The target is the metalloregulation DNA-binding stress protein from the Terrabacteria group.

Target sequence: MEKKLNVLLSDLIVFYHKLQNFHWYVSGLNFFQVHGQLEEMYNGILPQIDSIGELILMINGKPVSNMKQFLENAEIEESEGEFQNDVKKIFEVLKEDYKHLLNKAEEIKADADDKNDYLVSANMDELIGSYSKVIWMISQASK

Starting binder sequence: GDDDEEFDEEEQQEIAMGANFVMIFMMDDIEEVIEEDAEDGGDGDGGMSEKTMKRIQEIMEDAESNMEEFLEELRKRKRERNRSGDRRRRRRRR

Modelled complex:
């Protein structure tokens, strides 16, 4: 379970910076709205990073804690530093990343439930709720 | 009554996030329509065509409808959460 949590932690680190990359490089008519929304999104990810790092410690594991290891373990792909004005593309990419995070949290929850690890399972429930909600909102708003 | 039932702070944040997404996609659609009008040369000396203004109005009306549907879905989920919460309270051991 420690290994899967460290992949999730690494994904959160990369995703936080990916949201920040889009936040810096978004351009066009939608700049202020998209810029602000992306900031709200990475501000939502930041406390999850801390929670997962501490969860690994609480289960007597060792959290990955340097950029080289985060990049080696992460499965989410970084974004290049290029200006983007295709809002639908931005949120399509991000929606797929939220789905990836959701799948990882669900896998860890299944493992935790098999072991009756209520601490890990409860922490995954919070993440699952968060990612499901964002995926739903993007999907509903883009109809 | 239903009109007096307020969303809590977390629900208000969800509404704000949903409204932001609706605004973002609405503005993207409007930008596309304005660019199409510019490519067609427009109807006047730098003004938007009547056709384009009507399309923008339709986009704004669709966004309003989408926001109303979003709010109704949140009310539905709140009602379902309240029913599930009632079940959990009845089954609580302590």
């Amino acid at each position: 379970m420690e290994k899967k949590l460290n992949v999730l932690l690494s994904d959160l680190i990369v995703f936080y910076h990916k949201l920040q990359n889009f936040h810096w490089y978004v351009s066009g008519l939608n700049f202020f709205q998209v810029h602000g929304q992306l900031e709200e999104m990475y501000n939502g990810i930041l406390p999850q990073i801390d929670s997962i790092g501490e969860l690994i410690l609480m289960i007597n594991g060792k959290p990955v804690s340097n950029m080289k290891q985060f990049l080696e373990n992460a499965e989410i792909e970084e974004s290049e530093g290029e200006f983007q004005n295709d809002v639908k593309k931005i949120f399509e990419v991000l929606k797929e990343d939220y789905k990836h995070l959701l799948n990882k949290a669900e896998e860890i929850k299944a493992d935790a439930d098999d072991k009756n690890d209520y601490l890990v399972s409860a922490n995954m429930d919070e993440l699952i709720g968060s990612y499901s909600k964002v995926i739903w909102m993007i999907s509903q708003a883009s109809k | 009554g239903d009109d007096d039932e307020e969303f809590d702070e977390e629900e208000q944040q969800e509404i704000a996030m949903g409204a932001n997404f609706v605004m973002i996609f609405m503005m993207d659609d409007i930008e596309e329509v304005i660019e199409e009008d510019a490519e067609d040369g427009g109807d006047g000396d730098g003004g938007m065509s009547e056709k384009t203004m009507k399309r923008i109005q339709e986009i704004m009306e669709d966004a309003e409808s989408n926001m109303e549907e979003f709010l109704e879905e949140l009310r539905k989920r709140k009602r379902e959460r309240n029913r599930s919460g009632d079940r959990r309270r009845r089954r609580r051991r302590r």

All structures and outcomes here are computed predictions, not measurements, and real binding may differ.

## Candidate 1

Three mutations changed the binder's first helix: Glu10 to Tyr, Ile24 to Tyr and Met27 to His. Glu10 had formed a salt bridge with target Lys133, Ile24 had nestled among target Gln33, Val34, Gln37 and Phe91, and Met27 had touched target Asn30. The modelled interaction became far weaker. The binder could not be placed reliably, leaving no contacts to interpret.

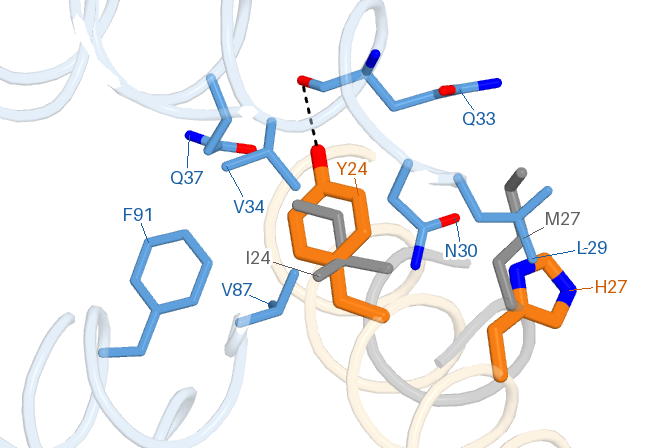
Ile24 to Tyr and Met27 to His near target Asn30, Val34 and Phe91, with old side chains gray, new ones orange and target residues blue. Each close-up shows one of several predicted models, with close polar atoms joined by dashes; the discussion ignores those that don't recur across predictions.

## Candidate 2

Ile24 to Tyr returned alongside Phe70 to Tyr, at a second-helix position touching target Trp136 and Met137. Predicted binding weakened sharply, with no dependable placement. The mutation shared with candidate 1 suggests that tyrosine is too bulky at position 24, though it was never tested alone.

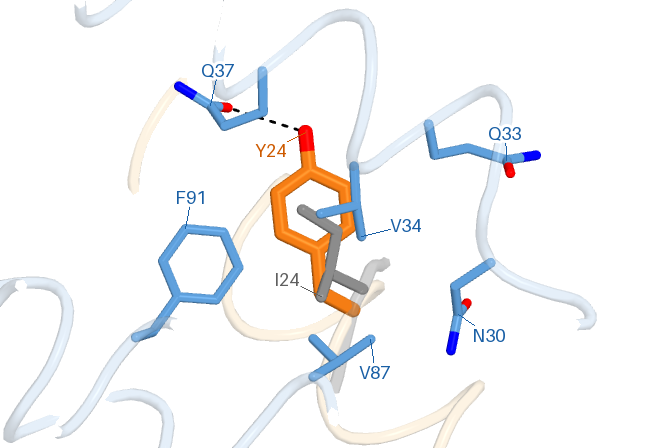
Ile24 to Tyr near target Gln33, Val34, Gln37 and Phe91.

## Candidate 3

Glu14 to Gln neutralized a first-helix residue that had touched target Met137 and paired with target Lys133. The modelled interaction held steady. Gln14 still rested against the lysine, so the salt bridge was probably dispensable.

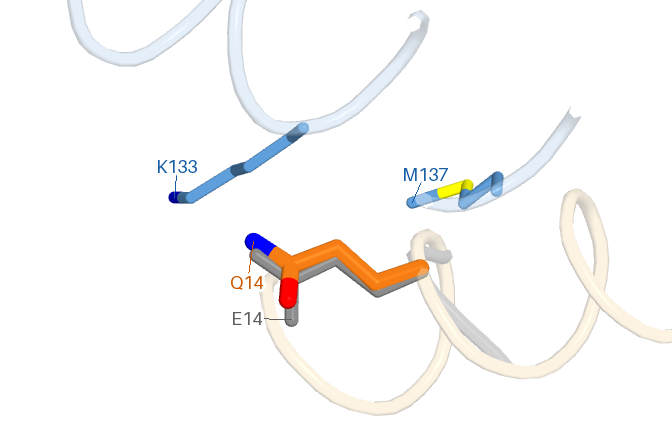
Glu14 to Gln beside target Lys133 and Met137.

## Candidate 4

Glu14 to Gln was combined with Val22 to Asp, replacing a first-helix contact with target Ala141. Predicted strength was essentially unchanged. Asp22 only grazed the alanine, suggesting that this contact contributed little.

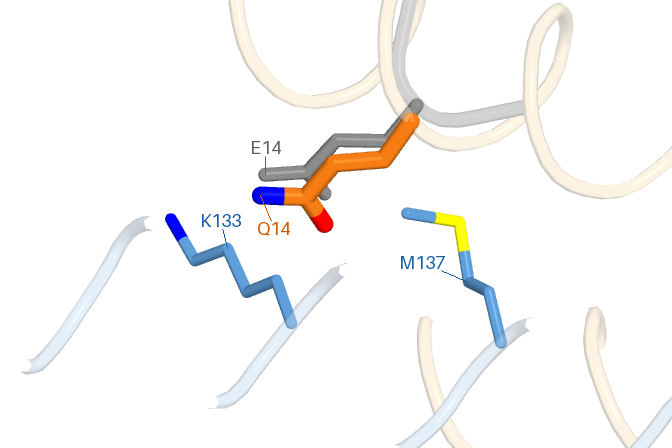
Glu14 to Gln with target Lys133 and Met137.

## Candidate 5

Val22 to Ile, beside target Ala141, accompanied Glu73 to Tyr and Arg77 to Leu, both at second-helix positions against target Trp136. The modelled interaction stayed about the same. Ile22 and Tyr73 kept their partners, while Leu77 left the tryptophan. Extra hydrophobic surface here apparently offered no net benefit.

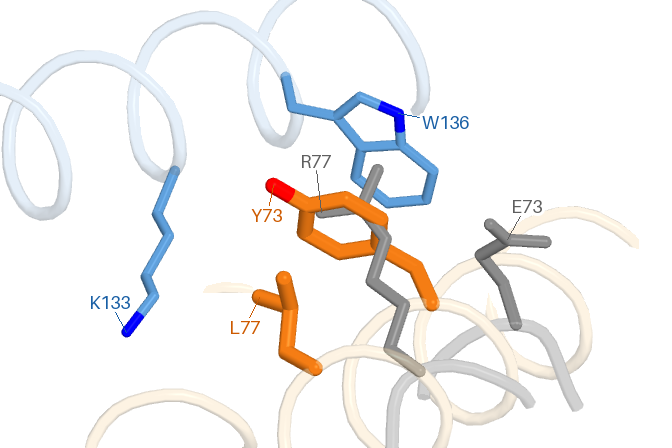
Glu73 to Tyr and Arg77 to Leu near target Lys133 and Trp136.

## Candidate 6

Glu14 to Asn, facing target Lys133, came with Phe21 to Ser. The first-helix ring had sat among target Gln37, Met41, Phe91, Met137 and Ile138. A far weaker modelled interaction followed, and the binder's position became uncertain. Serine probably could not fill this largely hydrophobic pocket, although its effect was not isolated.

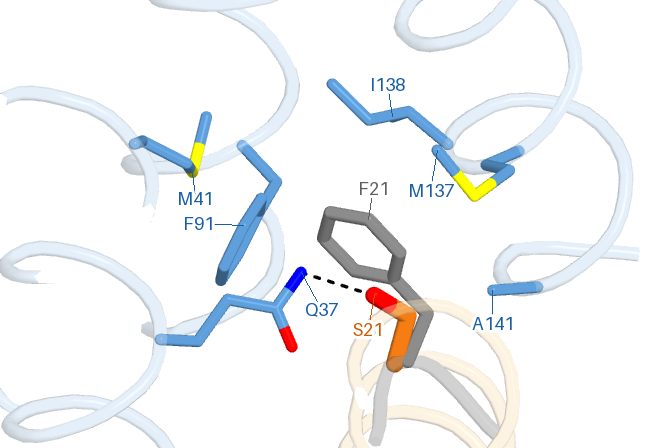
Phe21 to Ser amid target Met41, Phe91, Met137 and Ile138.

## Candidate 7

The first helix received Glu14 to Leu, Asn20 to Asp and Met23 to Arg. The old residues had, respectively, paired with target Lys133, hydrogen-bonded to target Gln37 and brushed target Gln33. Predicted binding hardly moved. Leu14 still touched the lysine, and Arg23 settled against Gln33, perhaps offsetting repulsion between Asp20 and target Glu40.

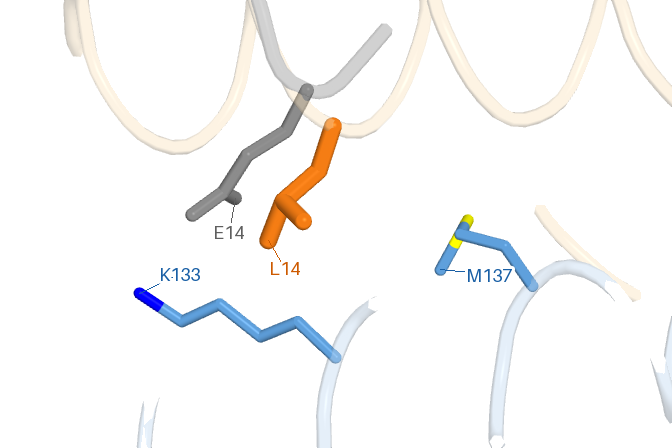
Glu14 to Leu beside target Lys133 and Met137.

## Candidate 8

Met17 to Phe altered a first-helix residue that had leaned on target Met137. The modelled interaction got stronger, making this the best design so far. Phe17 kept that contact, reached target Gln37, Glu40, Met41 and Val134, and made a backbone hydrogen bond with Gln37. Its broad, rigid ring probably covered surface that methionine had left open.

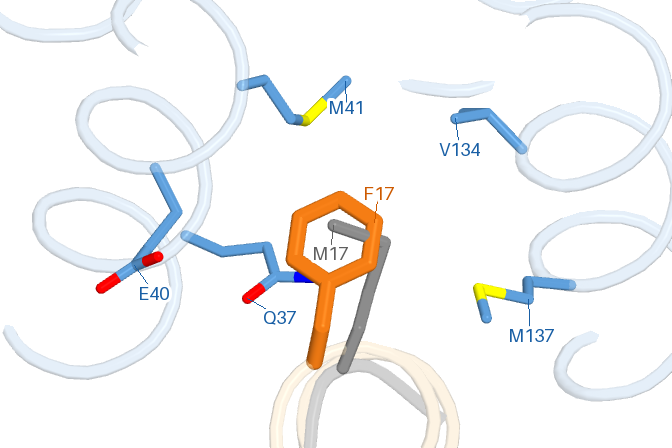
Met17 to Phe among target Gln37, Glu40, Met41, Val134 and Met137.

## Candidate 9

With Phe17 carried forward, Phe21 to Ile changed the pocket residue, and Phe25 to Leu replaced a ring one turn along that had touched target Lys88, Phe91, Ile138, Ala141 and Ser142. Predicted binding was much weaker. Neither replacement reached target Ile138, and Ile21 also lost target Met41 and Met137, suggesting that the smaller side chains underfilled the site.

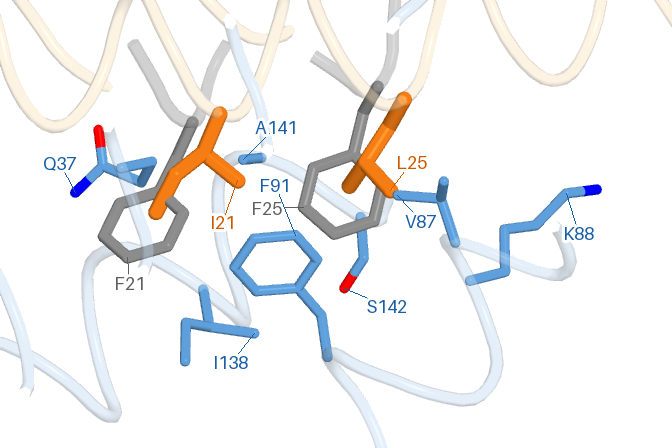
Phe21 to Ile and Phe25 to Leu near target Lys88, Phe91 and Ile138.

## Candidate 10

Asp28 to Ala replaced a first-helix residue that had touched target Val87 and paired with target Lys88. Asp62 to Asn changed a second-helix residue without a stable partner. Together they strengthened the modelled interaction, and both joined the best design so far. Ala28 lay against the lysine, while Asn62 hydrogen-bonded to the backbone of target Lys143. An amide can donate hydrogen bonds that aspartate cannot, but either mutation could explain the gain.

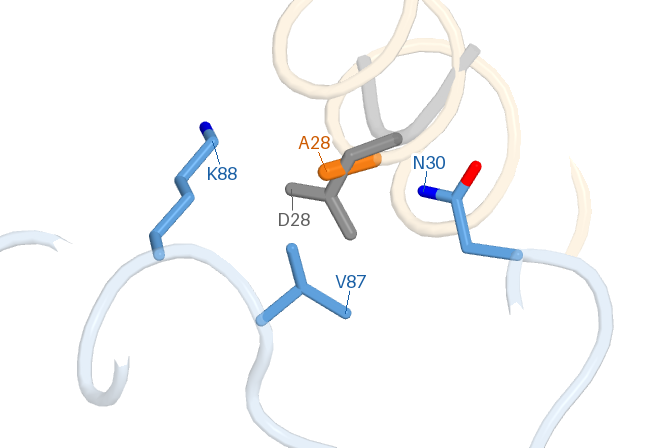
Asp28 to Ala near target Asn30, Val87 and Lys88.

## Candidate 11

Asn20 to Gly removed a side chain bonded to target Gln33 and Gln37, while Glu73 to Gln altered a neighbour of target Trp136. Little changed in predicted strength. Gln73 made hydrogen bonds to target Trp136 and Gln140, possibly compensating for those lost.

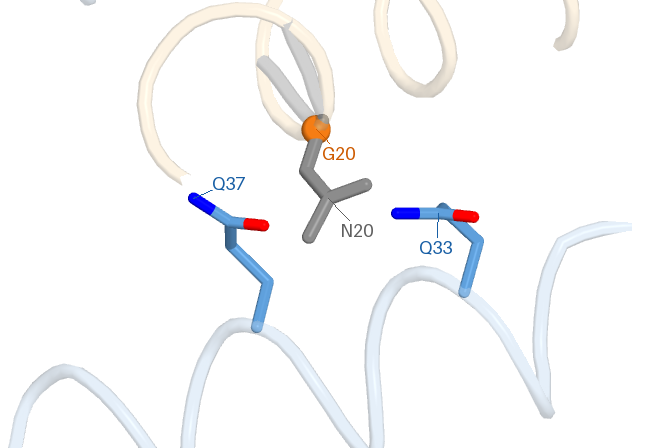
Asn20 to Gly beside target Gln33 and Gln37.

## Candidate 12

Glu32 to Asp shortened a first-helix residue paired with target Lys88. The modelled interaction remained comparable. The salt bridge survived, probably because the flexible lysine could accommodate either length.

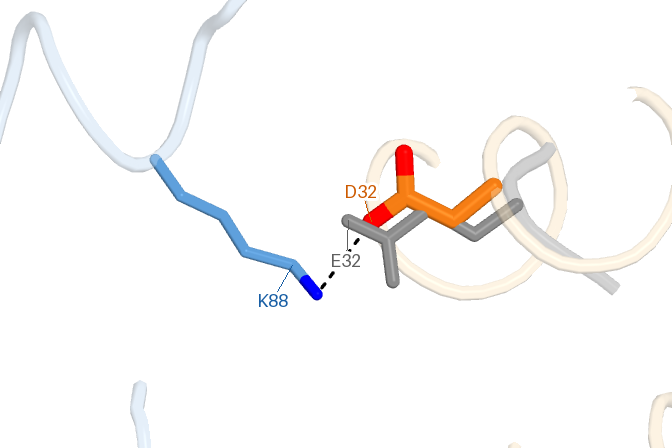
Glu32 to Asp facing target Lys88.

## Candidate 13

Phe17 to Ile, Asn20 to Pro and Ile24 to Val changed successive helical turns, all touching target Gln37. The modelled interaction weakened greatly. Ile17 retained only target Met137, Val24 lost the glutamine, and Pro20 scarcely reached it. Both reduced packing and proline's tendency to disrupt helices are plausible causes.

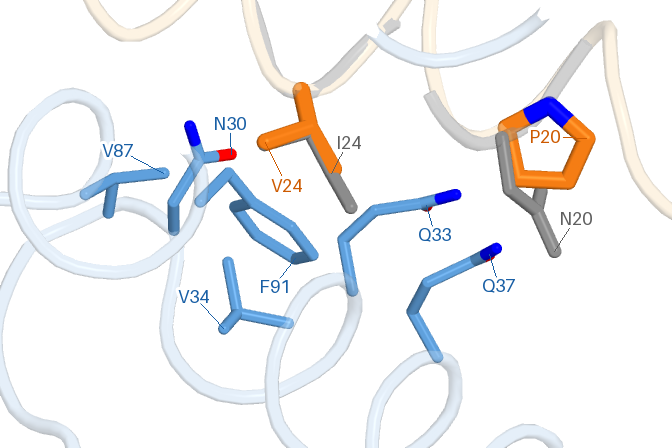
Ile24 to Val and Asn20 to Pro near target Gln33, Val34 and Gln37.

## Candidate 14

Phe17 to Leu replaced the ring beside target Met41, together with Glu69 to Arg and Glu73 to Lys in the second helix. Glu69 had bonded to target Gln140 and Lys143, and Glu73 had touched target Trp136. Predicted strength fell steeply. Leu17 kept only target Met137 and Arg69 had no lasting partner, although Lys73 bonded to target Gln140. Losing the ring and the salt bridge may both have mattered.

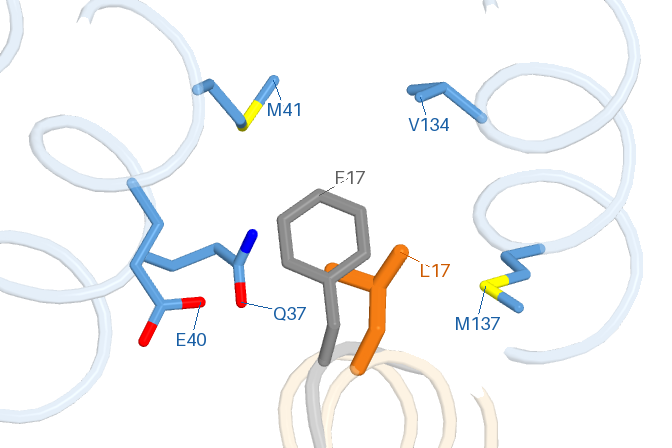
Phe17 to Leu among target Gln37, Met41 and Met137.

## Candidate 15

Phe17 to Ile came with Val22 to Ala and Ala28 to Gln, at positions whose target partners included Met41, Ala141 and Lys88, respectively. The result was a much weaker modelled interaction. Gln28 gained a hydrogen bond to the backbone of target Val87, but Ala22 made little contact and Ile17 touched only target Met137. Loss of Phe17 was again a likely contributor.

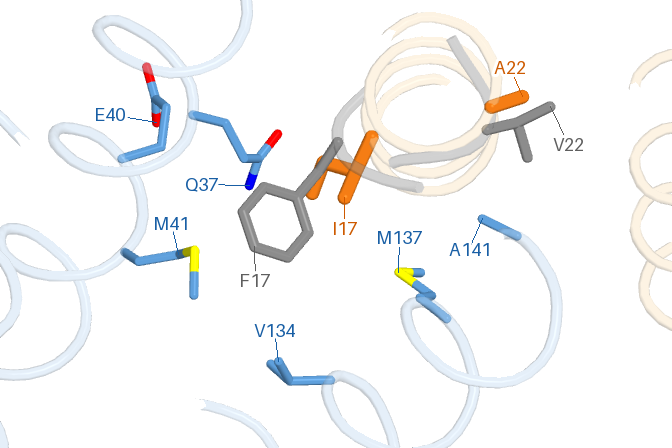
Phe17 to Ile and Val22 to Ala near target Met41, Met137 and Ala141.

## Candidate 16

In the first helix, Asp29 to Asn neutralized a salt-bridge partner of target Lys88, and Glu35 to Lys reversed a charge with no regular target contact. Predicted binding stayed level. Asn29 hydrogen-bonded to the target lysine, apparently an adequate substitute, while Lys35 remained unengaged.

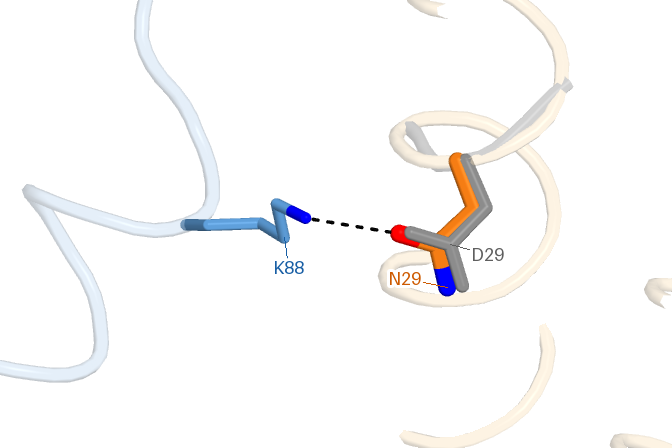
Asp29 to Asn beside target Lys88.

## Candidate 17

Glu32 to Asp, facing target Lys88, was joined by Phe70 to Met and Arg77 to Glu. Both second-helix residues had touched target Trp136, and Phe70 also target Met137. The modelled interaction grew stronger, and all three entered the best design so far. Met70 additionally reached target Gln140, while Glu77 formed a salt bridge with target Lys133. Since Asp32 alone had been neutral, the gain probably came from one or both of these.

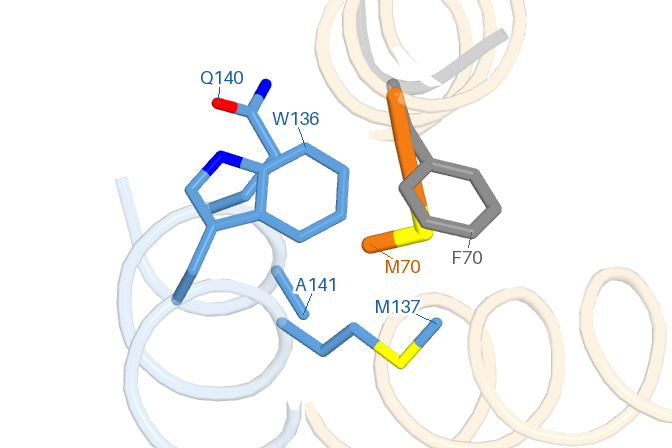
Phe70 to Met near target Trp136, Met137 and Gln140.

## Candidate 18

Asn20 to Gly again removed bonds to target Gln33 and Gln37, now with Asp2 to Glu in a loop and Lys78 to His in the second helix, neither at a stable contact. There was no appreciable change in the modelled interaction. Gly20 merely skimmed the glutamines, suggesting that those bonds were optional.

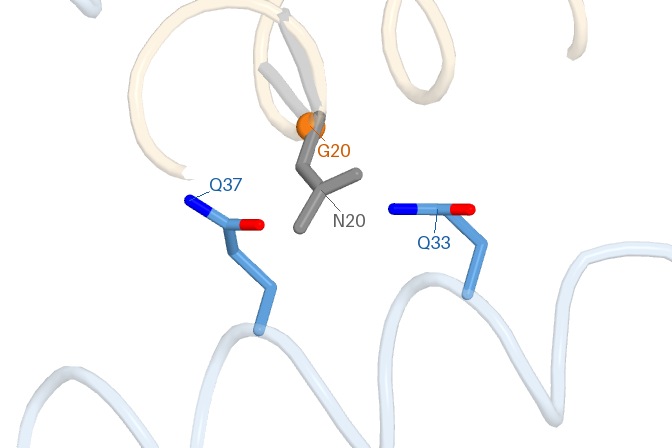
Asn20 to Gly with target Gln33 and Gln37.

## Candidate 19

Phe21 to Tyr changed the pocket ring, Met23 to Ile a contact with target Gln33, and Glu77 to Asp a partner of target Lys133. The modelled interaction got weaker. All three kept their partners, so their contacts do not explain the decline. Burying tyrosine's hydroxyl may have been costly, as may binder Asn66's lost packing against target Gln140.

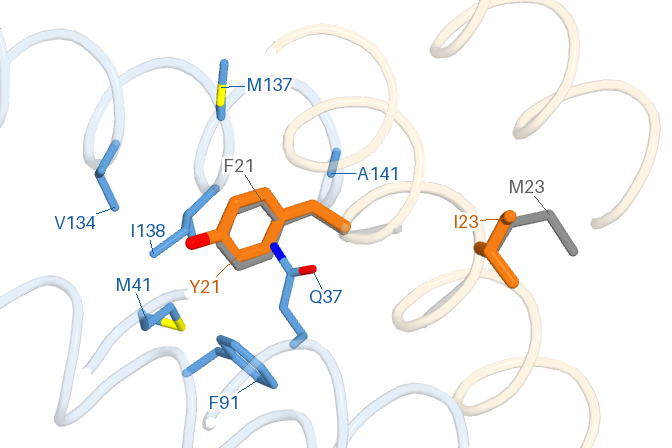
Phe21 to Tyr and Met23 to Ile with target Gln37, Met41, Phe91 and Ile138.

## What the predictions favor

Candidate 17 was the best overall, with a far stronger modelled interaction than the starting design. It carried Met17 to Phe, Asp28 to Ala, Glu32 to Asp, Asp62 to Asn, Phe70 to Met and Arg77 to Glu.

Final binder sequence: GDDDEEFDEEEQQEIAFGANFVMIFMMADIEDVIEEDAEDGGDGDGGMSEKTMKRIQEIMENAESNMEEMLEELRKEKRERNRSGDRRRRRRRR

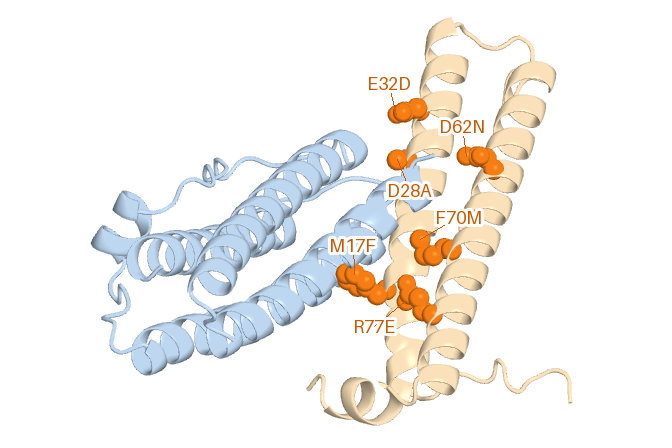
The final complex, with the target pale blue, the binder pale orange and side chains that differ from the start as orange spheres.

The predictions favor a hydrophobic first-helix face of Phe17, Phe21, Ile24 and Phe25, covering the target around Gln37, Met41, Phe91, Met137 and Ile138. Only Phe17 showed its benefit in isolation. On the second helix, they favor a combination of flexible Met70 against target Trp136 and Met137, acidic Glu77 near target Lys133, and the Asn62 amide near target Lys143. Binder positions 14, 22 and 73 appear tolerant, as do conservative changes at 29 and 32.

Judging from combined mutations, the predictions discourage smaller side chains at binder positions 17, 21 and 25, tyrosine at 21 or 24, proline within the first helix, and a positive charge at 69. Preserving the fit of the hydrophobic face appears to matter more than keeping any one peripheral polar bond.